Scientist: What surface does the binder cover on our target, a DeoR family transcriptional regulator from a Syntrophomonadaceae bacterium?

The target sequence is MARPGKLQRHQRLLEELRANPFLTDEELAKCLGVSIQTIRLDRMELDIAELRERMKSLASNLLHGEQFIQGYRVLGELVEAEPGKHTYSLLTISPEMVVSRTGVARPYFMVAQAHTAALQIFPEPDEVFTSSANVKFLRPVRVGEKLLASAELVETKENRHRIKVITRVGQEIVFRATFHIYMNPI

The starting minibinder, 87 residues long, is EKTITVTEFEPSQDDDEKILTFKAEDDDGNEVTLVIYFEDGGYEMEFDLENPDALEFLEFLDIEYDPETNIVTVEFGGETFEATFEQ

Folding the sequences together gives this model.
Amino acid sequence: MARPGKLQRHQRLLEELRANPFLTDEELAKCLGVSIQTIRLDRMELDIAELRERMKSLASNLLHGEQFIQGYRVLGELVEAEPGKHTYSLLTISPEMVVSRTGVARPYFMVAQAHTAALQIFPEPDEVFTSSANVKFLRPVRVGEKLLASAELVETKENRHRIKVITRVGQEIVFRATFHIYMNPI
Amino acid sequence: EKTITVTEFEPSQDDDEKILTFKAEDDDGNEVTLVIYFEDGGYEMEFDLENPDALEFLEFLDIEYDPETNIVTVEFGGETFEATFEQ
């Protein structure tokens, strides 16, 4: 049984989470002008897991099998994640990932690793879409090189999230990307 | 197995800006325009991803850029394209 104003608060809570899925209970409480305990009860009534649980479920699913996220092949091994903040992904360049004549990695694999890492920042990556990308290849990468892609959420405005990815071999930066990722419209 | 047909290839250079522009189609009628900017041993691309197939076009793209000779060799859709930029 909903009290006066509860229905309105639940609607607003859902709207805030669709605009920014990384809000903690504390941030939601501040935004909606209620206690943290009220937010927790609201989430339980709406069957919304806490942020950490949502990110844990995503990471577990990706570690247990090859997946596609909204038609994109998941590439790279997720080795670290902090929900709503960053992910780290490892990919070792194998012979099937390079042009045979030159041994240079094909651009697709570096972009796909970076994009996967960016999507994995989100607790429900099937609920977001990527609207644009800018990518820069700083040098050729070859068979046997180990790529660490570090994706970081750097800006959120309304439902638009900007993710920067830096890919390194050792300490050397070899690739950069910027993705703009949106929550699906209400 | 998807196939890619390159329908346009245009090299251009304005001052220090070295650009290759491609237009390509897949066998489902999806189109991509790919603009590649070359600089100092690397290159940059910008593209929209609203169509999930846009990333798949990159699976058919291989790029070799030699900044010492300013020769770019691109394999796209099974065809080879070459451009030489002035320094």

Colleague: It covers an exposed strand edge, roughly target Thr130 to Phe137, a neighbouring helix bearing Tyr108 and Val111, and nearby loops. The binder's fourth strand pairs with that edge, and its helix rests against the target's. All structures and outcomes here are computed, not measured.

Scientist: Leu55, in the binder's helix, sits against target Tyr72, Tyr108 and Val111. Does Leu55→Met raise, lower or preserve binding?

Colleague: It is predicted to preserve it. Methionine keeps those partners and adds target Ala112, so either hydrophobic side chain seems to fit. The starting sequence remains our working design, the best so far, on which each swap is made.

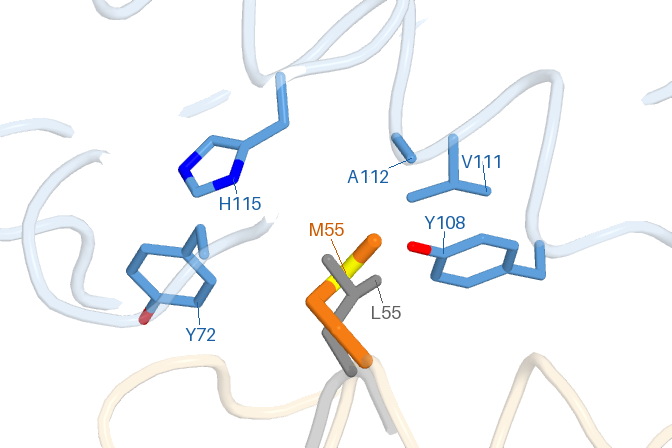
Leu55→Met near target Tyr72, Tyr108, Val111 and Ala112, with the old side chain gray, the new orange and target residues blue. Dashes in these pictures mark polar contacts in a single prediction; a bond that most other predictions lack is treated as absent in the text.

Scientist: Binder Tyr43 pairs with target Phe137, Glu50 touches Ser131, Glu56 grazes Gly71, and Leu58 leans on Tyr108 and Val111. Is Tyr43→Phe + Glu50→Asp + Glu56→Thr + Leu58→Gly an improvement?

Colleague: No, it is a large predicted step backward. Phe43 adds target Pro107, but Asp50 disengages, Thr56 and Gly58 only brush Tyr108, and binder Phe47 and Leu49 lose contacts. Glycine may strip away packing and loosen the helix, though no swap is isolated.

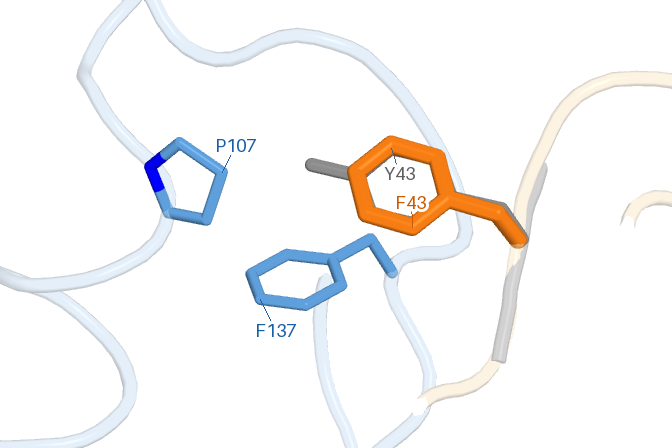
Tyr43→Phe beside target Pro107 and Phe137.

Scientist: Phe60, in the binder's helix, hardly reaches target Arg106. Does Phe60→Asp weaken or strengthen the association?

Colleague: Neither, as modelled. Aspartate finds no steady partner, although binder Phe47 now touches target Val111. This side chain probably contributes little to the interface, and Phe60 stays.

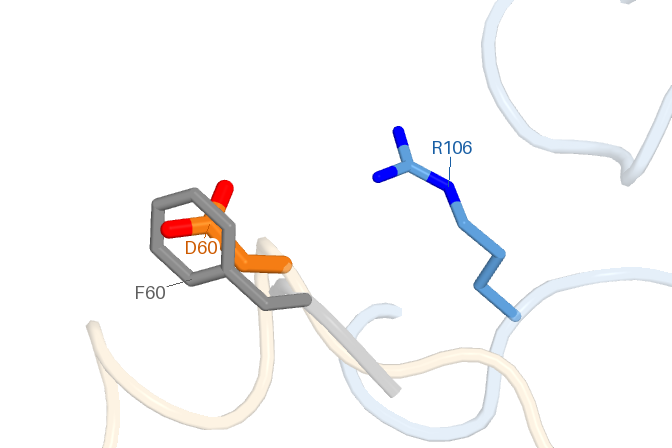
Phe60→Asp near target Arg106.

Scientist: Binder loop residue Leu49 nestles against target Thr130, Ala133 and Phe179, its backbone hydrogen-bonded to Tyr72. Is Leu49→Phe expected to keep, gain or lose binding?

Colleague: It is expected to keep it. The ring meets target His115 and Thr130 through Ala133, and the backbone bonds to Ser131, but the Tyr72 and Phe179 contacts go. That looks like an even trade, so Leu49 stays.

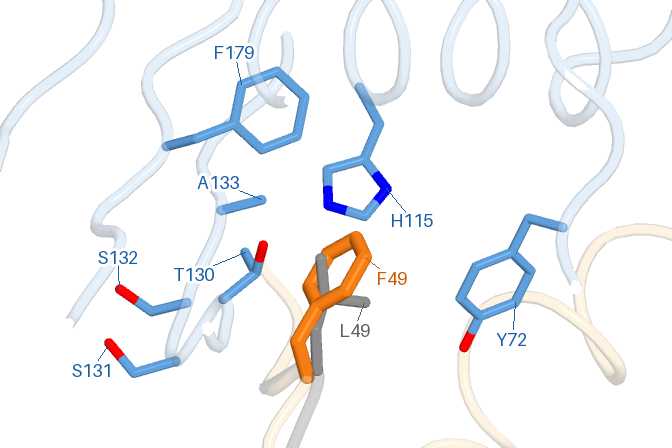
Leu49→Phe among target Tyr72, His115, Ser131 and Phe179.

Scientist: Binder Gly41 skims target Leu138 and Arg139, Tyr43 lies on Phe137, Glu44 hydrogen-bonds to Asn134 and touches Lys136, and Glu50 meets Ser131. Does Gly41→Tyr + Tyr43→Trp + Glu44→Tyr + Glu50→Leu retain less affinity than the working design?

Colleague: Yes, far less is predicted. Both new tyrosines contact target Lys136, Trp43 adds Pro107, and Leu50 still meets Ser131. Losing the Asn134 bond and an acid beside Lys136 may hurt, but the contacts don't single out a cause.

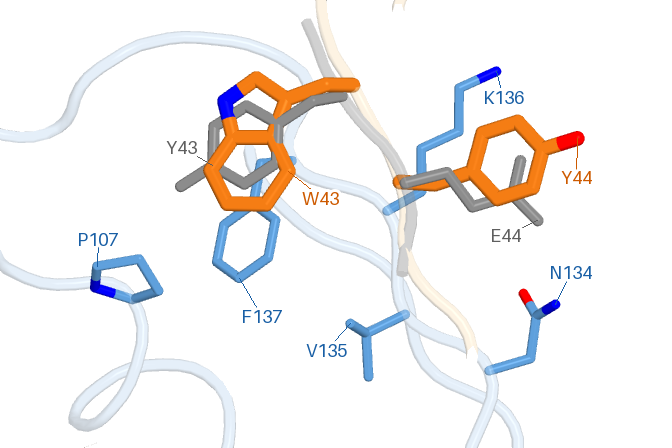
Tyr43→Trp + Glu44→Tyr with target Pro107 and Asn134 through Phe137.

Scientist: Gly41, in the loop before the binder's pairing strand, has only those glancing contacts. How does Gly41→Asp compare with the working design?

Colleague: It outperforms it in predicted affinity and becomes the working design. Asp41 forms a salt bridge with target Lys136, as binder Glu39 already does, and that charge pairing probably explains the gain. Elsewhere, binder Phe47 and Pro52 pick up target Val111 and Gly71, respectively, while binder Asp62 loses its bridge to Arg106.

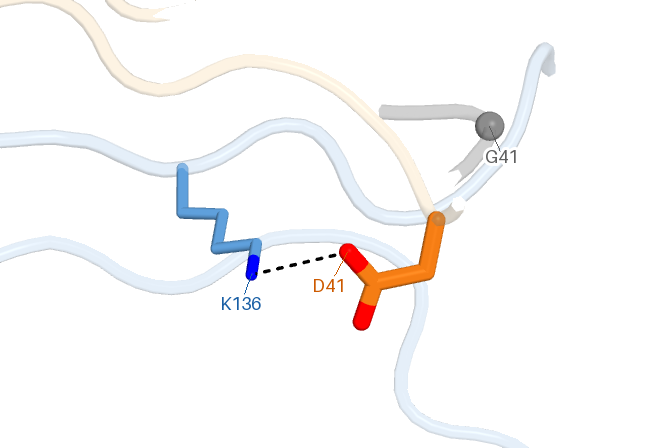
Gly41→Asp beside target Lys136.

Scientist: Glu46, on the binder's pairing strand, hydrogen-bonds to target Asn134. Does Glu46→Gln raise, lower or preserve binding?

Colleague: It preserves it in the prediction, and Glu46 stays. Glutamine only brushes target Ala133 and Asn134, suggesting that the hydrogen bond is worth little.

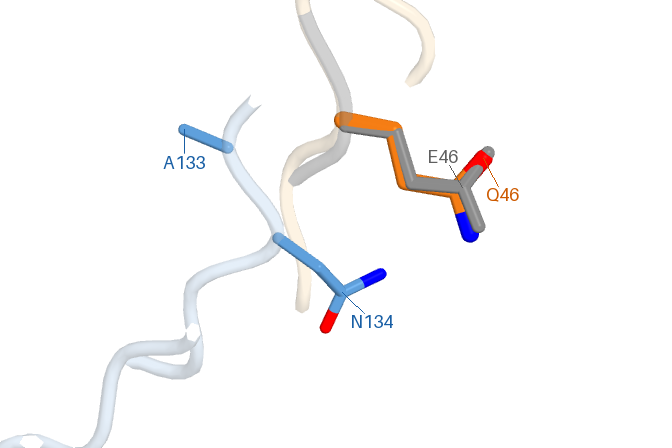
Glu46→Gln opposite target Ala133 and Asn134.

Scientist: Binder Tyr43 holds target Phe137 through both backbone bonding and packing. Is Tyr43→Met an improvement?

Colleague: No, computed binding takes a step backward. Methionine keeps both kinds of contact, while binder Pro52 leaves target Gly71. A flat ring may suit Phe137 better than a flexible chain, though the contacts alone hardly explain the drop.

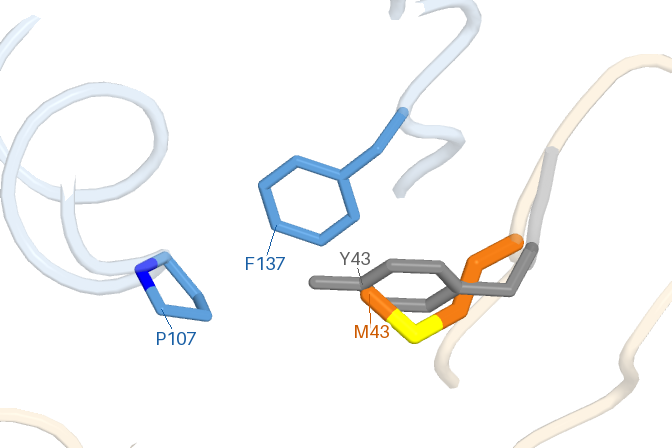
Tyr43→Met with target Pro107 and Phe137.

Scientist: Asp62, on the binder's fifth strand, rests on target Val99. Does Asp62→Glu weaken or strengthen the association?

Colleague: Neither, by prediction, so Asp62 stays. Glutamate still touches Val99, and binder Leu55 adds target Ala112. The longer acid finds no new partner, which may be why little changes.

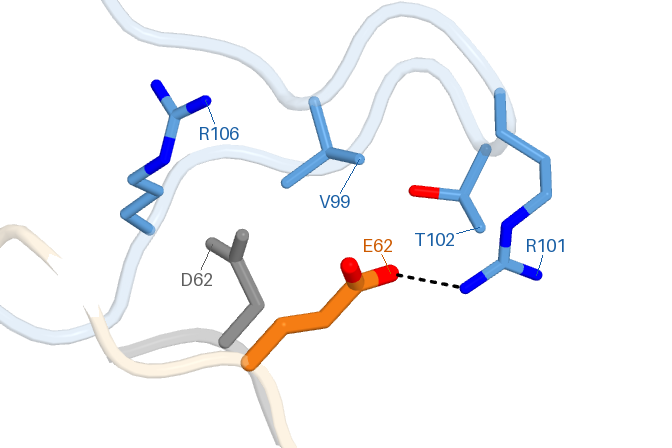
Asp62→Glu near target Val99, Arg101 and Arg106.

Scientist: Binder Glu39 bridges to target Lys136, Phe47 touches Val111, Ala133 and Val135, Leu55 meets Tyr72, Tyr108 and Val111, and Asp62 meets Val99. Should Glu39→Ser + Phe47→Ile + Leu55→Gln + Asp62→Glu keep, gain or lose binding?

Colleague: It is expected to keep it, and none of these swaps carries forward. Ser39 loses the bridge and Gln55 keeps only target Tyr72, but Ile47 retains both valines and the backbone bond to Ala133, while Glu62 adds Arg106. Intact strand pairing may cushion the losses, though the contacts don't fully explain the tie.

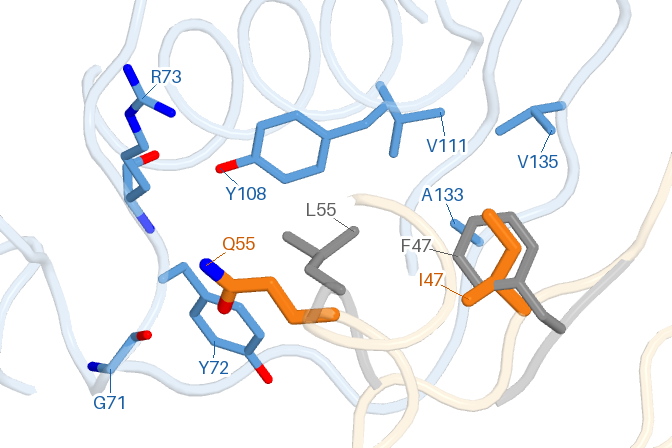
Phe47→Ile + Leu55→Gln among target Tyr72, Tyr108, Val111 and Val135.

Scientist: Binder Glu39, Phe47 and Leu55 start from those same contacts, and Glu46 bonds to target Asn134. Does Glu39→Ile + Glu46→Gly + Phe47→Trp + Leu55→Ile retain less affinity?

Colleague: Yes, much less, as computed. Both salt bridges to target Lys136 vanish, as does the Asn134 bond. Trp47 loses the backbone bond to Ala133, and Ile55 trades target Tyr108 and Val111 for His115. Flexible glycine beside bulky tryptophan plausibly disturbs the pairing strand, but any of the four could contribute.

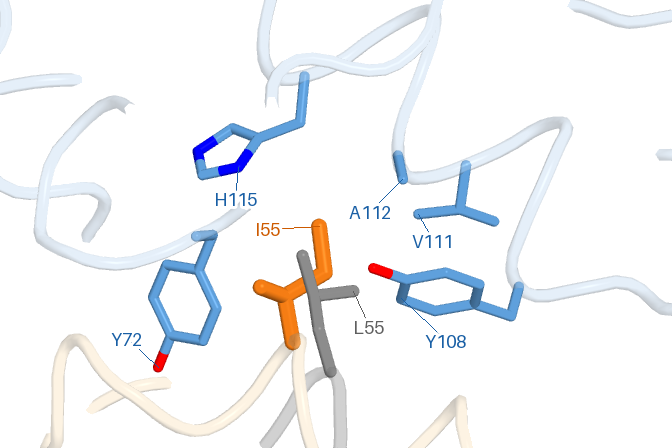
Leu55→Ile with target Tyr72, Tyr108, Val111 and His115.

Scientist: Gly42, at the start of the binder's pairing strand, just grazes target Phe137. How does Gly42→Leu compare with the working design?

Colleague: Its predicted affinity falls far short. Leucine reaches target Leu138, but binder Glu39 and Asp41 both lose Lys136. This spot probably needs glycine's small size or backbone freedom to position those acids.

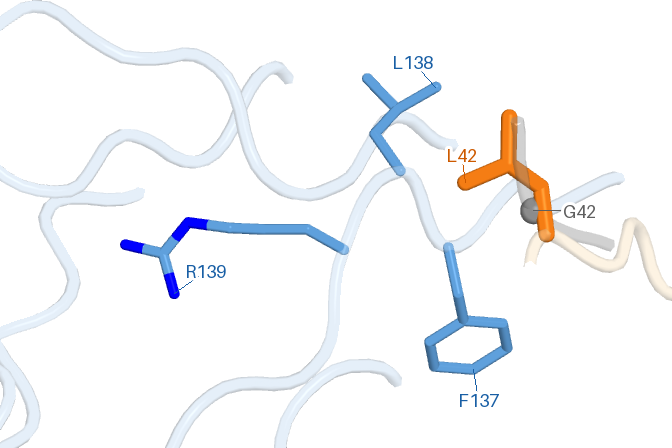
Gly42→Leu beside target Phe137, Leu138 and Arg139.

Scientist: Glu50, in the binder loop after that strand, lies against target Ser131. Does Glu50→Ser raise, lower or preserve binding?

Colleague: It raises predicted binding, and Ser50 joins Asp41 in the working design. Its backbone hydrogen-bonds to that of target Thr130, so serine may let the loop settle closer and extend the pairing.

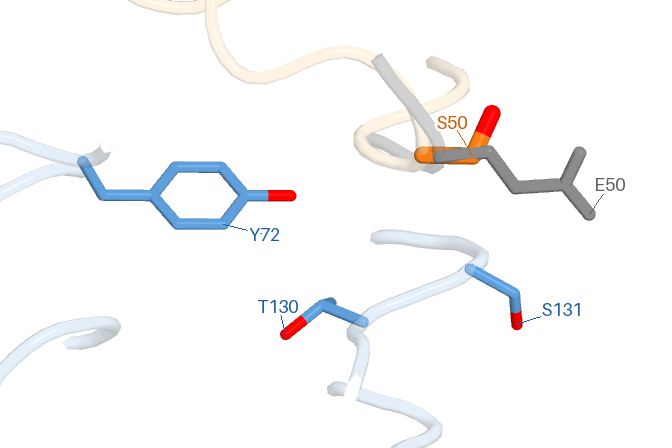
Glu50→Ser near target Tyr72, Thr130 and Ser131.

Scientist: In this working design, Glu46 only skims target Ala133 and Asn134. Is Glu46→Gln an improvement here?

Colleague: No, it is modelled as on par, and Glu46 stays. Glutamine makes the same faint contacts, again suggesting that this charge matters little.

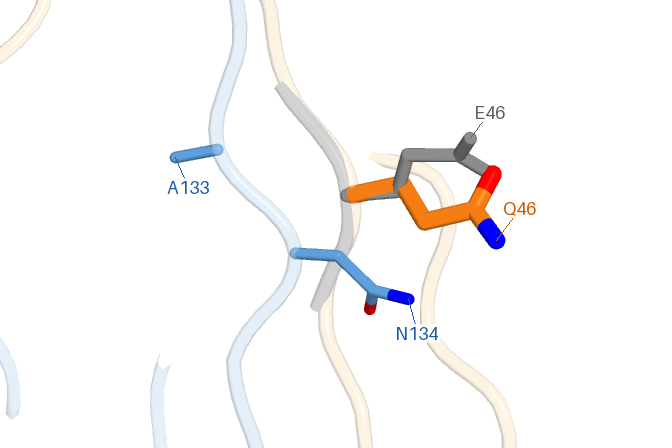
Glu46→Gln alongside target Ala133 and Asn134.

Scientist: Binder Glu44 now touches target Lys136 and bridges to Arg176, Glu46 remains marginal, and Ile63 has no steady target contact. Leu49 meets target His115, Thr130, Ala133 and Phe179, with backbone bonds to Tyr72 and Ser131. Does Glu44→Ala + Glu46→Gln + Leu49→Met + Ile63→Val weaken or strengthen the association?

Colleague: It strengthens it in the prediction, and all four enter the working design. Met49 keeps leucine's contacts and adds packing against target Tyr72 and Ser132. Ala44 keeps Lys136 but loses Arg176, Gln46 rests on Asn134, and Val63 stays clear. Binder Phe47 loses target Val135, and Ser50 its Thr130 bond. Methionine may fill its pocket better, but the credit belongs to the group.

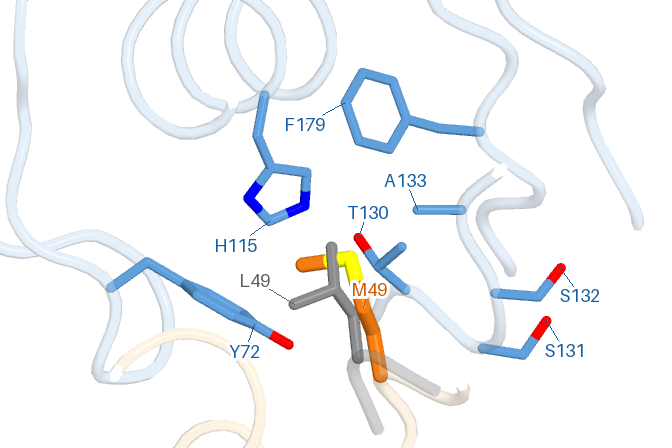
Leu49→Met among target Tyr72, His115, Ser132 and Phe179.

Scientist: Glu59, in the binder's helix, bridges to target Arg73 and leans on Tyr108. Is Glu59→Lys expected to keep, gain or lose binding?

Colleague: It is expected to keep it, so Glu59 stays. Lysine retains Tyr108 but puts a positive charge near Arg73. New hydrogen bonds may compensate, from binder Glu56 to target Tyr108 and from the Phe60 and Leu61 backbones to target Arg106.

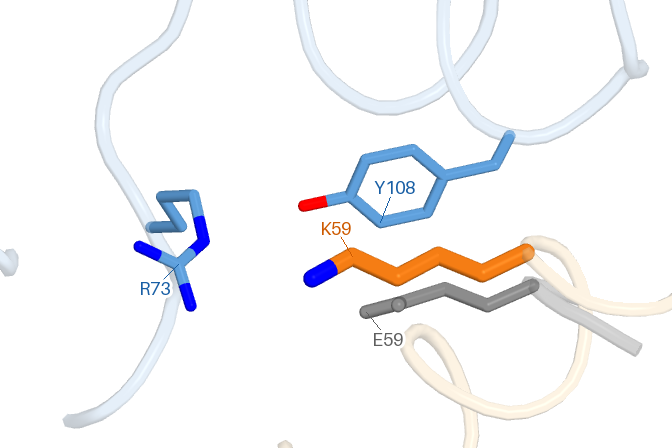
Glu59→Lys beside target Arg73 and Tyr108.

Scientist: Which design is best overall?

Colleague: The one carrying Gly41→Asp + Glu44→Ala + Glu46→Gln + Leu49→Met + Glu50→Ser + Ile63→Val. It is predicted to bind far better than the start, with a confidently modelled interface.

Its sequence is EKTITVTEFEPSQDDDEKILTFKAEDDDGNEVTLVIYFEDDGYAMQFDMSNPDALEFLEFLDVEYDPETNIVTVEFGGETFEATFEQ

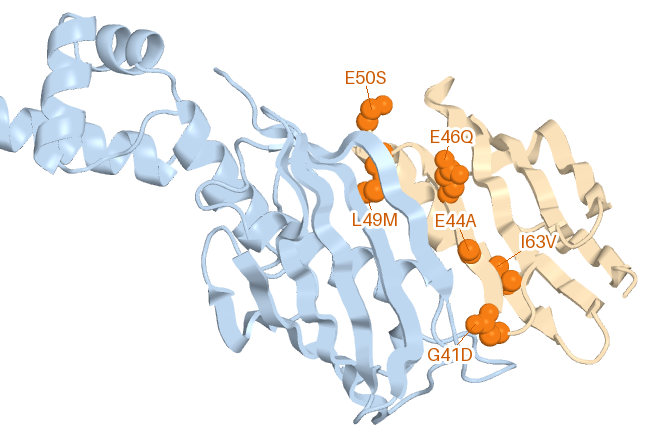
The whole final complex, with the target pale blue, the binder pale orange and side chains that differ from the start as orange spheres.

Scientist: What does this target want from a binder?

Colleague: The predictions favor a strand whose backbone, at binder positions 43, 45 and 47, pairs with target Phe137, Val135 and Ala133. At one end they favor tyrosine over methionine at 43, glycine at 42, and acids facing target Lys136, especially at 41. At the other they favor serine at 50 and a hydrophobic residue such as methionine at 49, among target Tyr72, His115 and Phe179.

Leucines at binder 55 and 58 cover target Tyr108 and Val111, though 55 accepts methionine, and positions 46, 59, 60 and 62 tolerate the single swaps tried. The predictions disfavor bulk at 42 and designs that lose both Lys136 bridges. Less certainly, since these swaps come in groups, they argue against glycine at 46 or 58 and against crowding large rings into positions 41 to 44.